# Substitutions in a minibinder against a YkgJ family cysteine cluster protein

The site on this Desulfobacterales YkgJ family cysteine cluster protein posed a problem of mixed chemistry. Its largely helical surface sets aromatic and aliphatic side chains among charged and amide groups, so a binder has to cover oily patches without stranding polar atoms away from water.

Target sequence: MVPQEIDKAKAFYDAHGSALREDQRVHELLENYRKAIARTYEAMAEEGVLKACSQCAQGPSGSCCFEGVEDWYDPVLLLINLLLDVPLPSQREIPEACFFVGQGGCKLRGRYAFCVNFLCPKLSTGTKNGKLLRTTGEELLCGWELEREIRRRIASRTGQDLSQREVRL

Starting 65-residue minibinder: MSRELEKFRRAKRYLLLQFDDIWERIKDKDPKMAEFLQKFRREIMKEYDKAEEELIKEEEEKAKQ

Predicted starting complex, target first:
């Protein structure tokens, strides 16, 4: 359940956050991810995607951010958001919508692959975009490399094996 | 294979792994959402396959120049 996953991410951040921020390799990967997220944001702004998604989020029909998607997020991706200086919400803002969506759109910057690639019907007919998908693909890889390194370092410090699906690439 | 094509193919693999992982976690608990995820997976992979074909053609054109 997503509140428990948020608590786990905060616990990881309290225990490991300073070491992760000071590590040169993690810093490099984190900055690569920030830049990739920014490039995706710019590409989506140029295609009008951000405006359309913001308008949906302000309405009750939030077709892009439906309830239940939040259950797909795990503590490491949520930890990455904390490392990106994104606070994690303590309460659902919009009833019956994703835990992480608010009146201004998604509150997360490090988002799961589904969320990065979701193109609702309003956008799919106008979107022909090898270039957009190359951009989102770069973001996904940067996120994966960062996530893998963070999992490896936490596992090294604790002896716990966090090698879920992400290590197998 | 070019660095760009290699990166794109790795992104495709990562996307598929994430969808499969989500599907495994939810298939017994929320079958309707699992079905939706599989439909979305098929649709987005068609778009990624198209983008890959375009990238291959671009790399071939660069090699001719």
């Amino acid at each position: 359940m997503v509140p428990q996953e948020i608590d786990k991410a905060k616990a990881f951040y309290d225990a490991h956050g300073s070491a992760l921020r000071e590590d040169q390799r993690v810093h490099e990967l984190l900055e690569n991810y920030r830049k990739a997220i920014a490039r995706t944001y710019e590409a989506m702004a140029e295609e009008g995607v951000l405006k359309a998604c913001s308008q949906c989020a302000q309405g009750p029909s939030g077709s892009c951010c439906f309830e239940g998607v939040e259950d797909w997020y795990d503590p490491v991706l949520l930890l990455i958001n904390l490392l990106l200086d994104v606070p994690l919400p303590s309460q659902r803002e919009i009833p019956e919508a994703c835990f992480f969506v608010g009146q201004g759109g998604c509150k997360l910057r490090g988002r799961y692959a589904f969320c990065v690639n979701f193109l609702c019907p309003k956008l799919s007919t106008g979107t022909k975009n090898g270039k957009l998908l190359r951009t989102t693909g770069e973001e996904l890889l940067c996120g994966w490399e960062l996530e893998r390194e963070i999992r490896r370092r936490i596992a090294s410090r604790t002896g716990q094996d966090l090698s879920q699906r992400e290590v197998r690439l | 294979m070019s660095r760009e094509l290699e990166k794109f193919r790795r992104a495709k693999r990562y996307l598929l792994l994430q969808f499969d992982d989500i599907w495994e976690r939810i298939k017994d608990k929320d079958p309707k959402m699992a079905e939706f995820l599989q439909k979305f997976r098929r649709e987005i992979m068609k778009e990624y396959d198209k983008a890959e074909e375009e990238l291959i053609k671009e790399e071939e054109e660069k090699a001719k120049q």

All structures and effects on binding were computed rather than measured, with each verdict drawn from a structure prediction model's rating of the interface. Substitutions always refer to the binder, and each candidate was made from the current lead, initially the starting design.

Candidate 1. I26V shortened a helix 1 isoleucine that lay against target W72. The result was superior by the score and became the current lead. V26 kept no steady target contact, while binder L15 reached target N117 and binder Q18 moved its hydrogen bonding from target A113 to Y112. The benefit may have come from the helix settling differently.

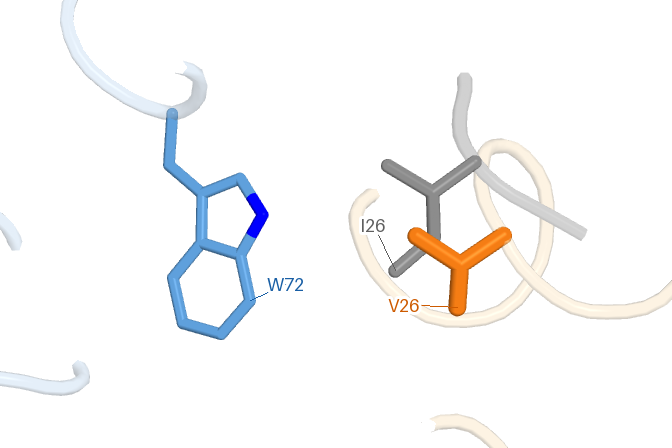
I26V beside target W72, with the old side chain gray, the new one orange and target residues blue. Only one of the repeated predictions is pictured each time, with dashes for its possible hydrogen bonds; a bond that most other predictions lack is treated as absent in the text.

Candidate 2. Q18K/Y48W changed both helices. Q18 had touched target Y112 and A113, hydrogen bonding to the former, while Y48 had touched target L133 and hydrogen bonded to N117 and T136. Predicted affinity increased, and both substitutions were carried forward. K18 retained a backbone hydrogen bond with Y112; W48 gave up the tyrosine's hydrogen bonds but spanned target L133 and L140. The larger ring plausibly buried more nonpolar surface, although neither substitution was tested alone.

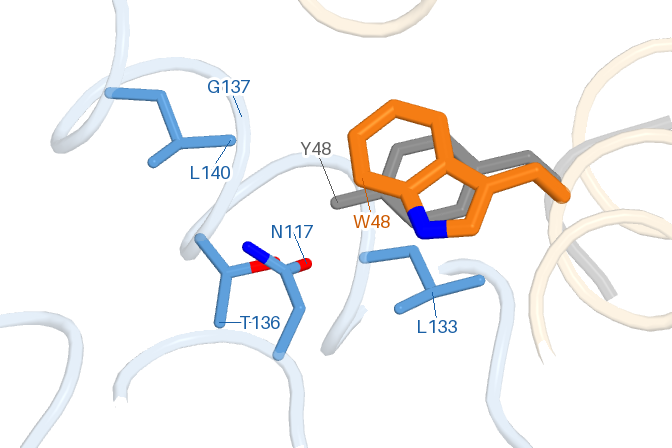
Y48W among target N117, L133, T136 and L140.

Candidate 3. L17Q put an amide in place of a helix 1 leucine resting on target V167. It was predicted to be tolerated, and the lead stayed as it was. Q17 still met V167, suggesting that this contact did not require a purely hydrocarbon side chain.

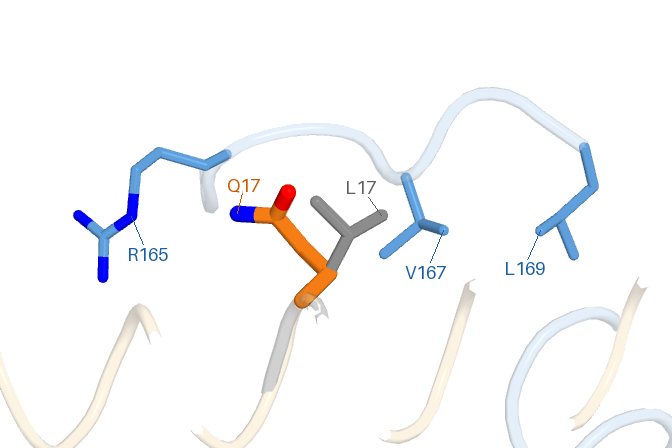
L17Q near target R165, V167 and L169.

Candidate 4. Y14W/W48L enlarged the helix 1 ring that contacted target L140, W144 and L169, and removed the helix 2 ring covering target L133 and L140. Predicted binding was far weaker, and the pair was discarded. The model could not place the binder reliably, so no contacts were available to explain the loss or divide the blame.

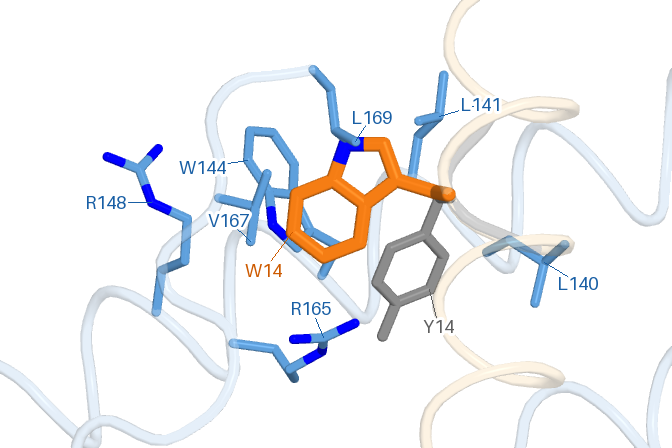
Y14W, overlaid on the earlier design's pose, near target L140, W144 and L169.

Candidate 5. Y14W alone replaced the tyrosine lying against target L140, W144 and L169. It was computed to be unfavorable and was not kept. W14 held L140 and W144 but touched target V167 in place of L169, perhaps because the bulkier indole fitted less well. The milder loss implied that W48L had contributed in candidate 4.

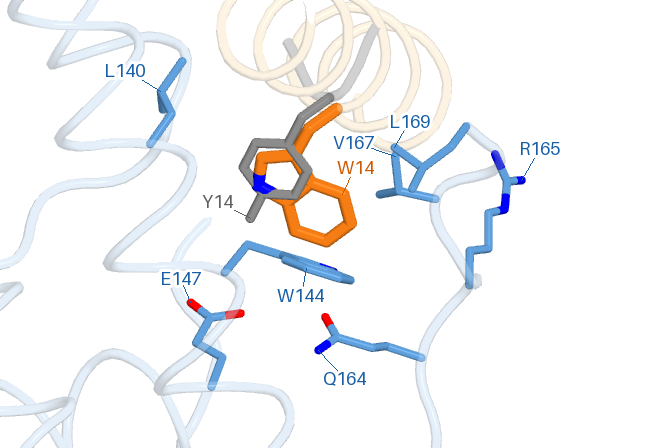
Y14W among target L140, W144, V167 and L169.

Candidate 6. D21W removed a helix 1 aspartate that formed a salt bridge with target R165. Predicted affinity was about the same, and the lead stood. W21 lay against R165, so contact between ring and arginine may have offset the lost charge pair.

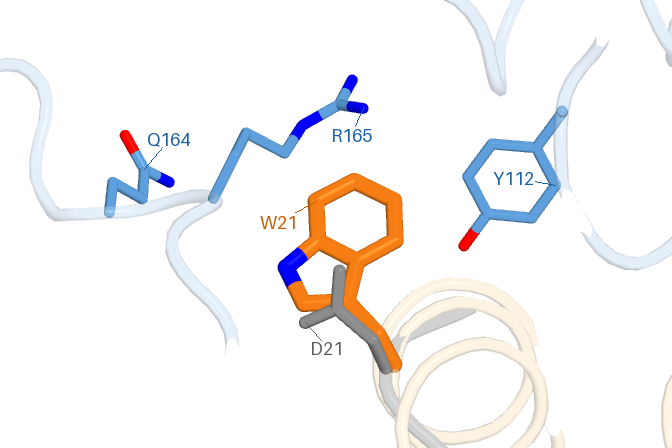
D21W beside target Y112, Q164 and R165.

Candidate 7. W48V put a small branched residue where the indole had bridged target L133 and L140. The candidate was far inferior by the score and was dropped. V48 reached only L133. Valine probably left a gap that a large aromatic side chain could fill, consistent with the result for the pair containing W48L.

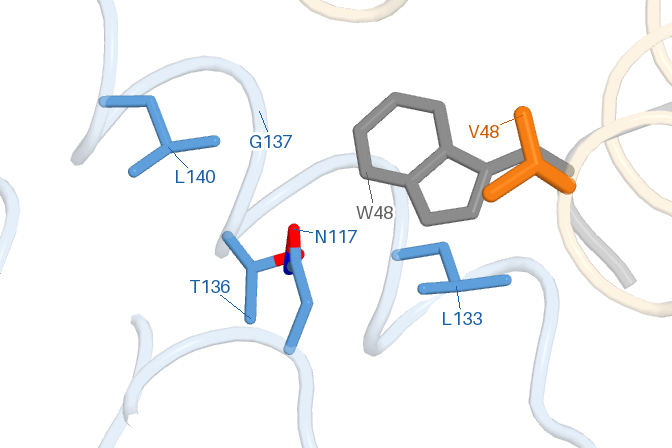
W48V among target N117, L133 and L140.

Candidate 8. L55K introduced a positive charge at a helix 2 leucine that leaned on target R134. It was predicted to be severely damaging, and leucine stayed. K55 only grazed R134. Leucine likely covered the hydrocarbon stem of the arginine, whereas lysine brought like charges together.

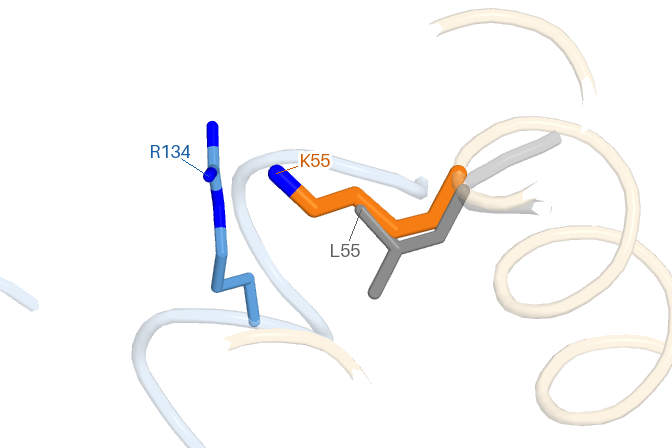
L55K beside target R134.

Candidate 9. R10H exchanged a helix 1 arginine that touched target L141 and L169. The substitution was computed to be neutral and was not adopted. H10 kept the L141 contact, and binder K7 lost its salt bridge to target E138. Neither the reach nor the charge of arginine seemed essential here.

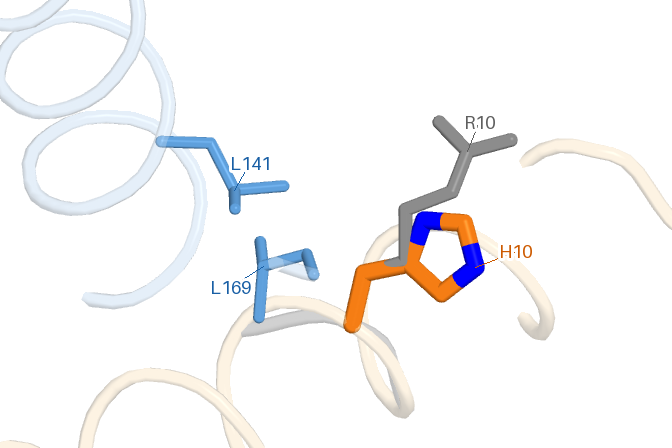
R10H near target L141 and L169.

Candidate 10. R25E reversed the charge of a helix 1 residue that hydrogen bonded to the backbone of target D71. Predicted binding was essentially unchanged, leaving the lead in place. E25 merely brushed target D71 and W72, so the hydrogen bond had probably contributed little.

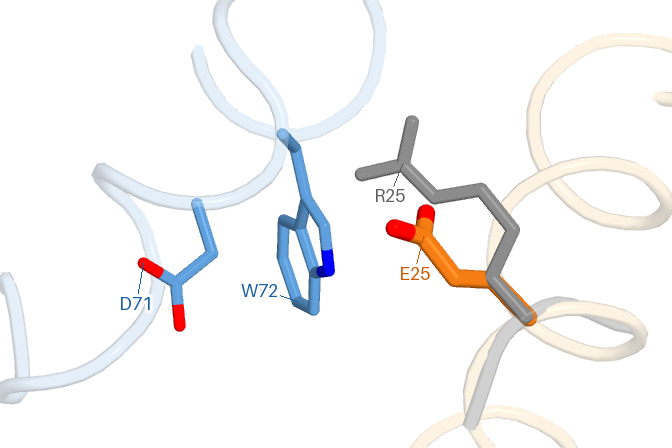
R25E near target D71 and W72.

Candidate 11. K7R altered the helix 1 lysine paired with target E138. The candidate was level by the score and was set aside. R7 formed salt bridges with target E138 and E145 and touched L141. The extra pairing may have only repaid the cost of drawing charged groups out of water.

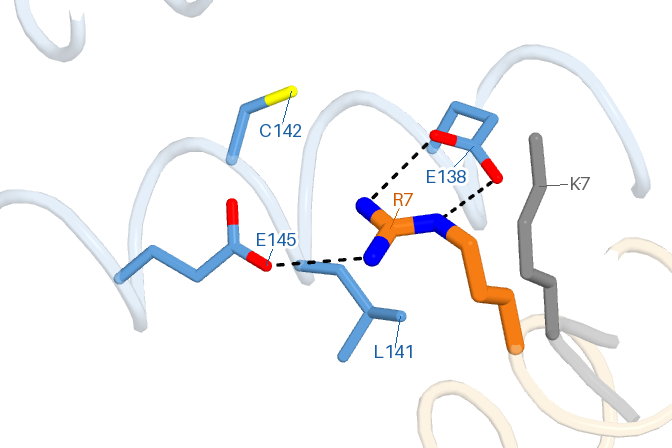
K7R among target E138, L141 and E145.

Candidate 12. L37I moved the branch point of a helix 2 side chain touching target W72 and F114. It was predicted to be advantageous and entered the current lead. I37 contacted only W72, but binder L15 regained target L140, and binder D21 and W48 hydrogen bonded to target Y112 and N117, respectively. A subtle repositioning may have helped, though the W48 bond had also appeared in candidates that brought no gain.

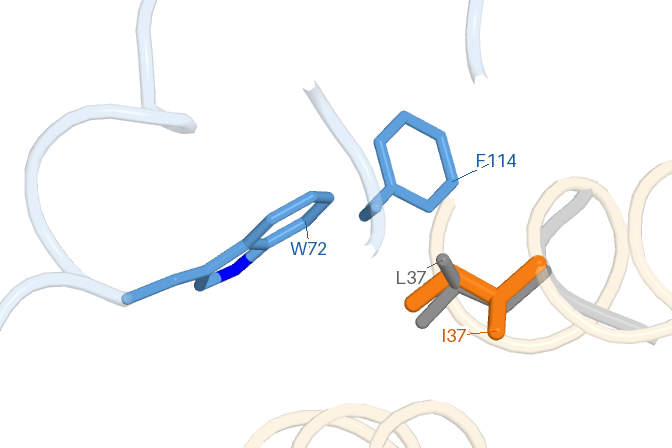
L37I beside target W72 and F114.

Candidate 13. A11Q/R13D changed two helix 1 residues: A11 sat against target G137 and L141, while R13 scarcely reached target L169. Predicted affinity decreased sharply, and neither substitution was kept. Q11 hydrogen bonded to the G137 backbone and D13 remained marginal, while binder F8, R10 and Y14 each lost a contact. Crowding by glutamine over the glycine was a plausible cause, but the charge reversal could not be excluded.

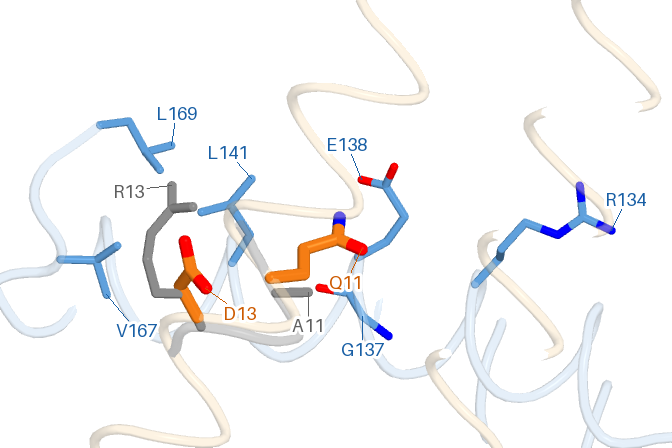
A11Q/R13D near target G137, L141, V167 and L169.

Candidate 14. M33L replaced a helix 2 methionine lying across target F66 and W72. It was predicted to be tolerated, with no change of lead. L33 touched only F66, which suggested that reaching W72 from here was dispensable.

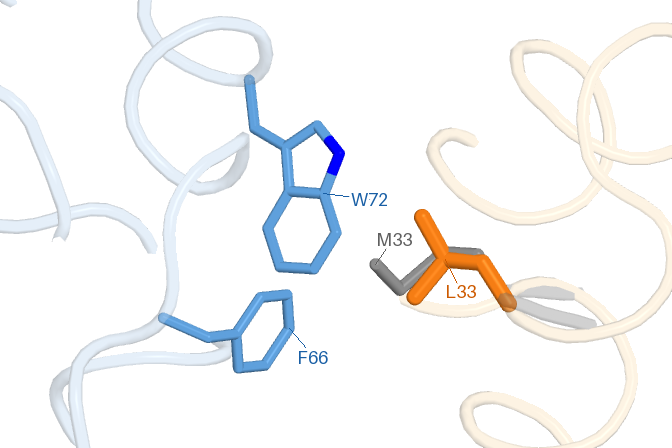
M33L beside target F66 and W72.

Candidate 15. E47L removed a helix 2 glutamate that hydrogen bonded to target N129. Predicted affinity held steady, and the lead was retained. L47 rested on target S124 instead, apparently trading one modest interaction for another.

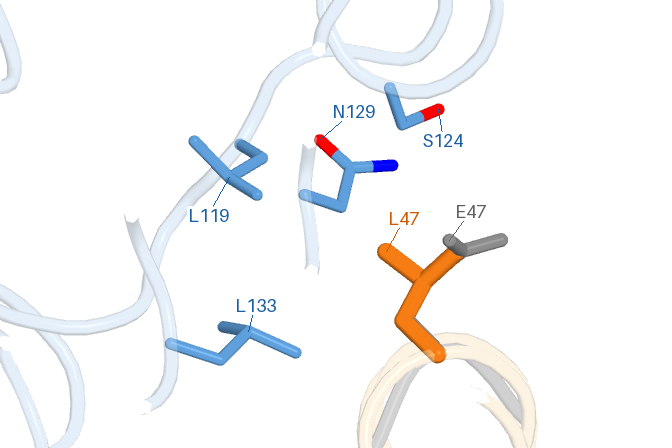
E47L near target L119, S124 and N129.

Candidate 16. F40L took away a helix 2 ring nestled against target F114 and F118. Predicted binding was weaker, so phenylalanine remained. L40 contacted only F114. A smaller aliphatic side chain probably matched this aromatic patch less well.

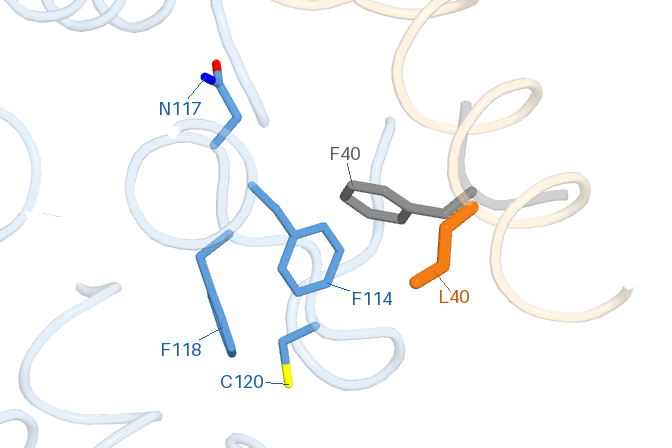
F40L among target F114, N117 and F118.

Candidate 17. F40L/E47Q combined removal of the ring facing target F114 and F118 with neutralization of the glutamate bonded to target N129. The pair was inferior by the score and was not carried forward. Q47 hydrogen bonded to the backbone of target L119, and L40 this time touched both phenylalanines. Together with candidate 16, this suggested that the ring's shape or area mattered more than simply reaching F118.

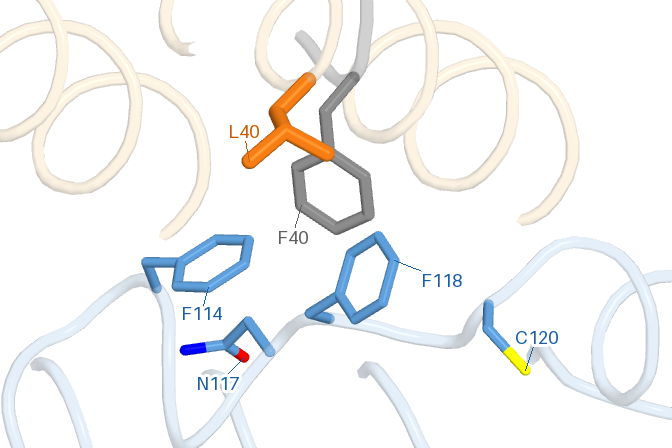
F40L beside target F114, F118 and C120.

Candidate 18. F19Y added a hydroxyl to a helix 1 ring in contact with target F114. The effect was computed to be neutral, and the lead did not change. Y19 still lay against F114, so there appeared to be room for the hydroxyl, although binder I37 lost touch with target W72.

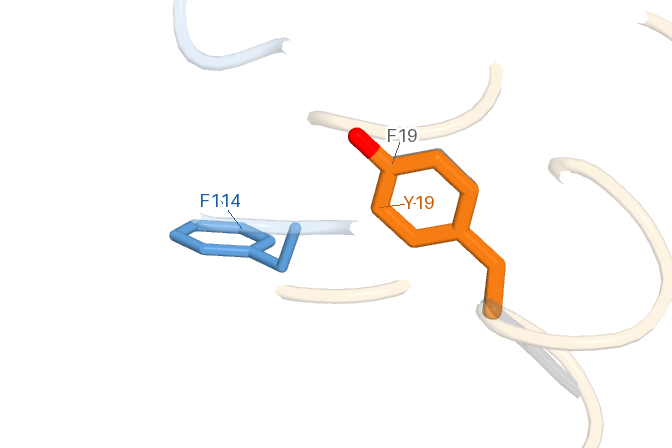
F19Y beside target F114.

The best design overall was candidate 12, carrying Q18K/I26V/L37I/Y48W. It was far superior to the start by the score, and its interface was modelled with confidence.

Final sequence: MSRELEKFRRAKRYLLLKFDDIWERVKDKDPKMAEFIQKFRREIMKEWDKAEEELIKEEEEKAKQ

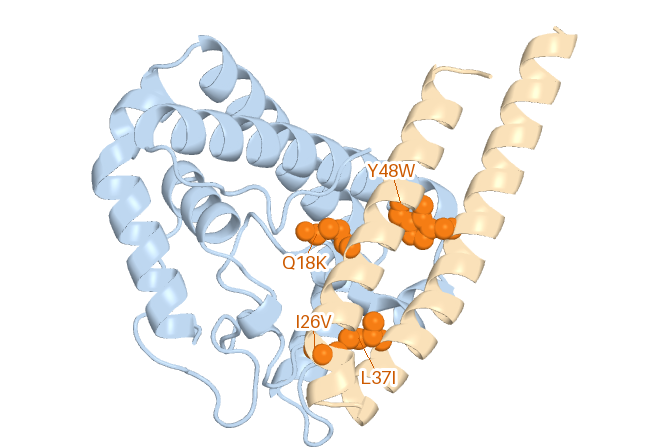
The final complex, with the target pale blue, the binder pale orange and the side chains that differ from the start as orange spheres.

The predictions favored an interface carried by closely fitted nonpolar contacts: binder W48 across target L133 and L140, Y14 against target L140, W144 and L169, F40 against target F114 and F118, and L55 along target R134. Near target W72, they preferred valine at binder position 26 and isoleucine at 37. K18 was favored only in company with W48, and the case for a small residue at 11, over target G137, also rested on a paired change. Binder positions 7, 10, 17, 19, 21, 25, 33 and 47 accepted the single substitutions tried, and an added salt bridge brought no predicted gain. The predictions argued against smaller aliphatic residues at 40 or 48, tryptophan at 14, lysine at 55 and the A11Q/R13D combination.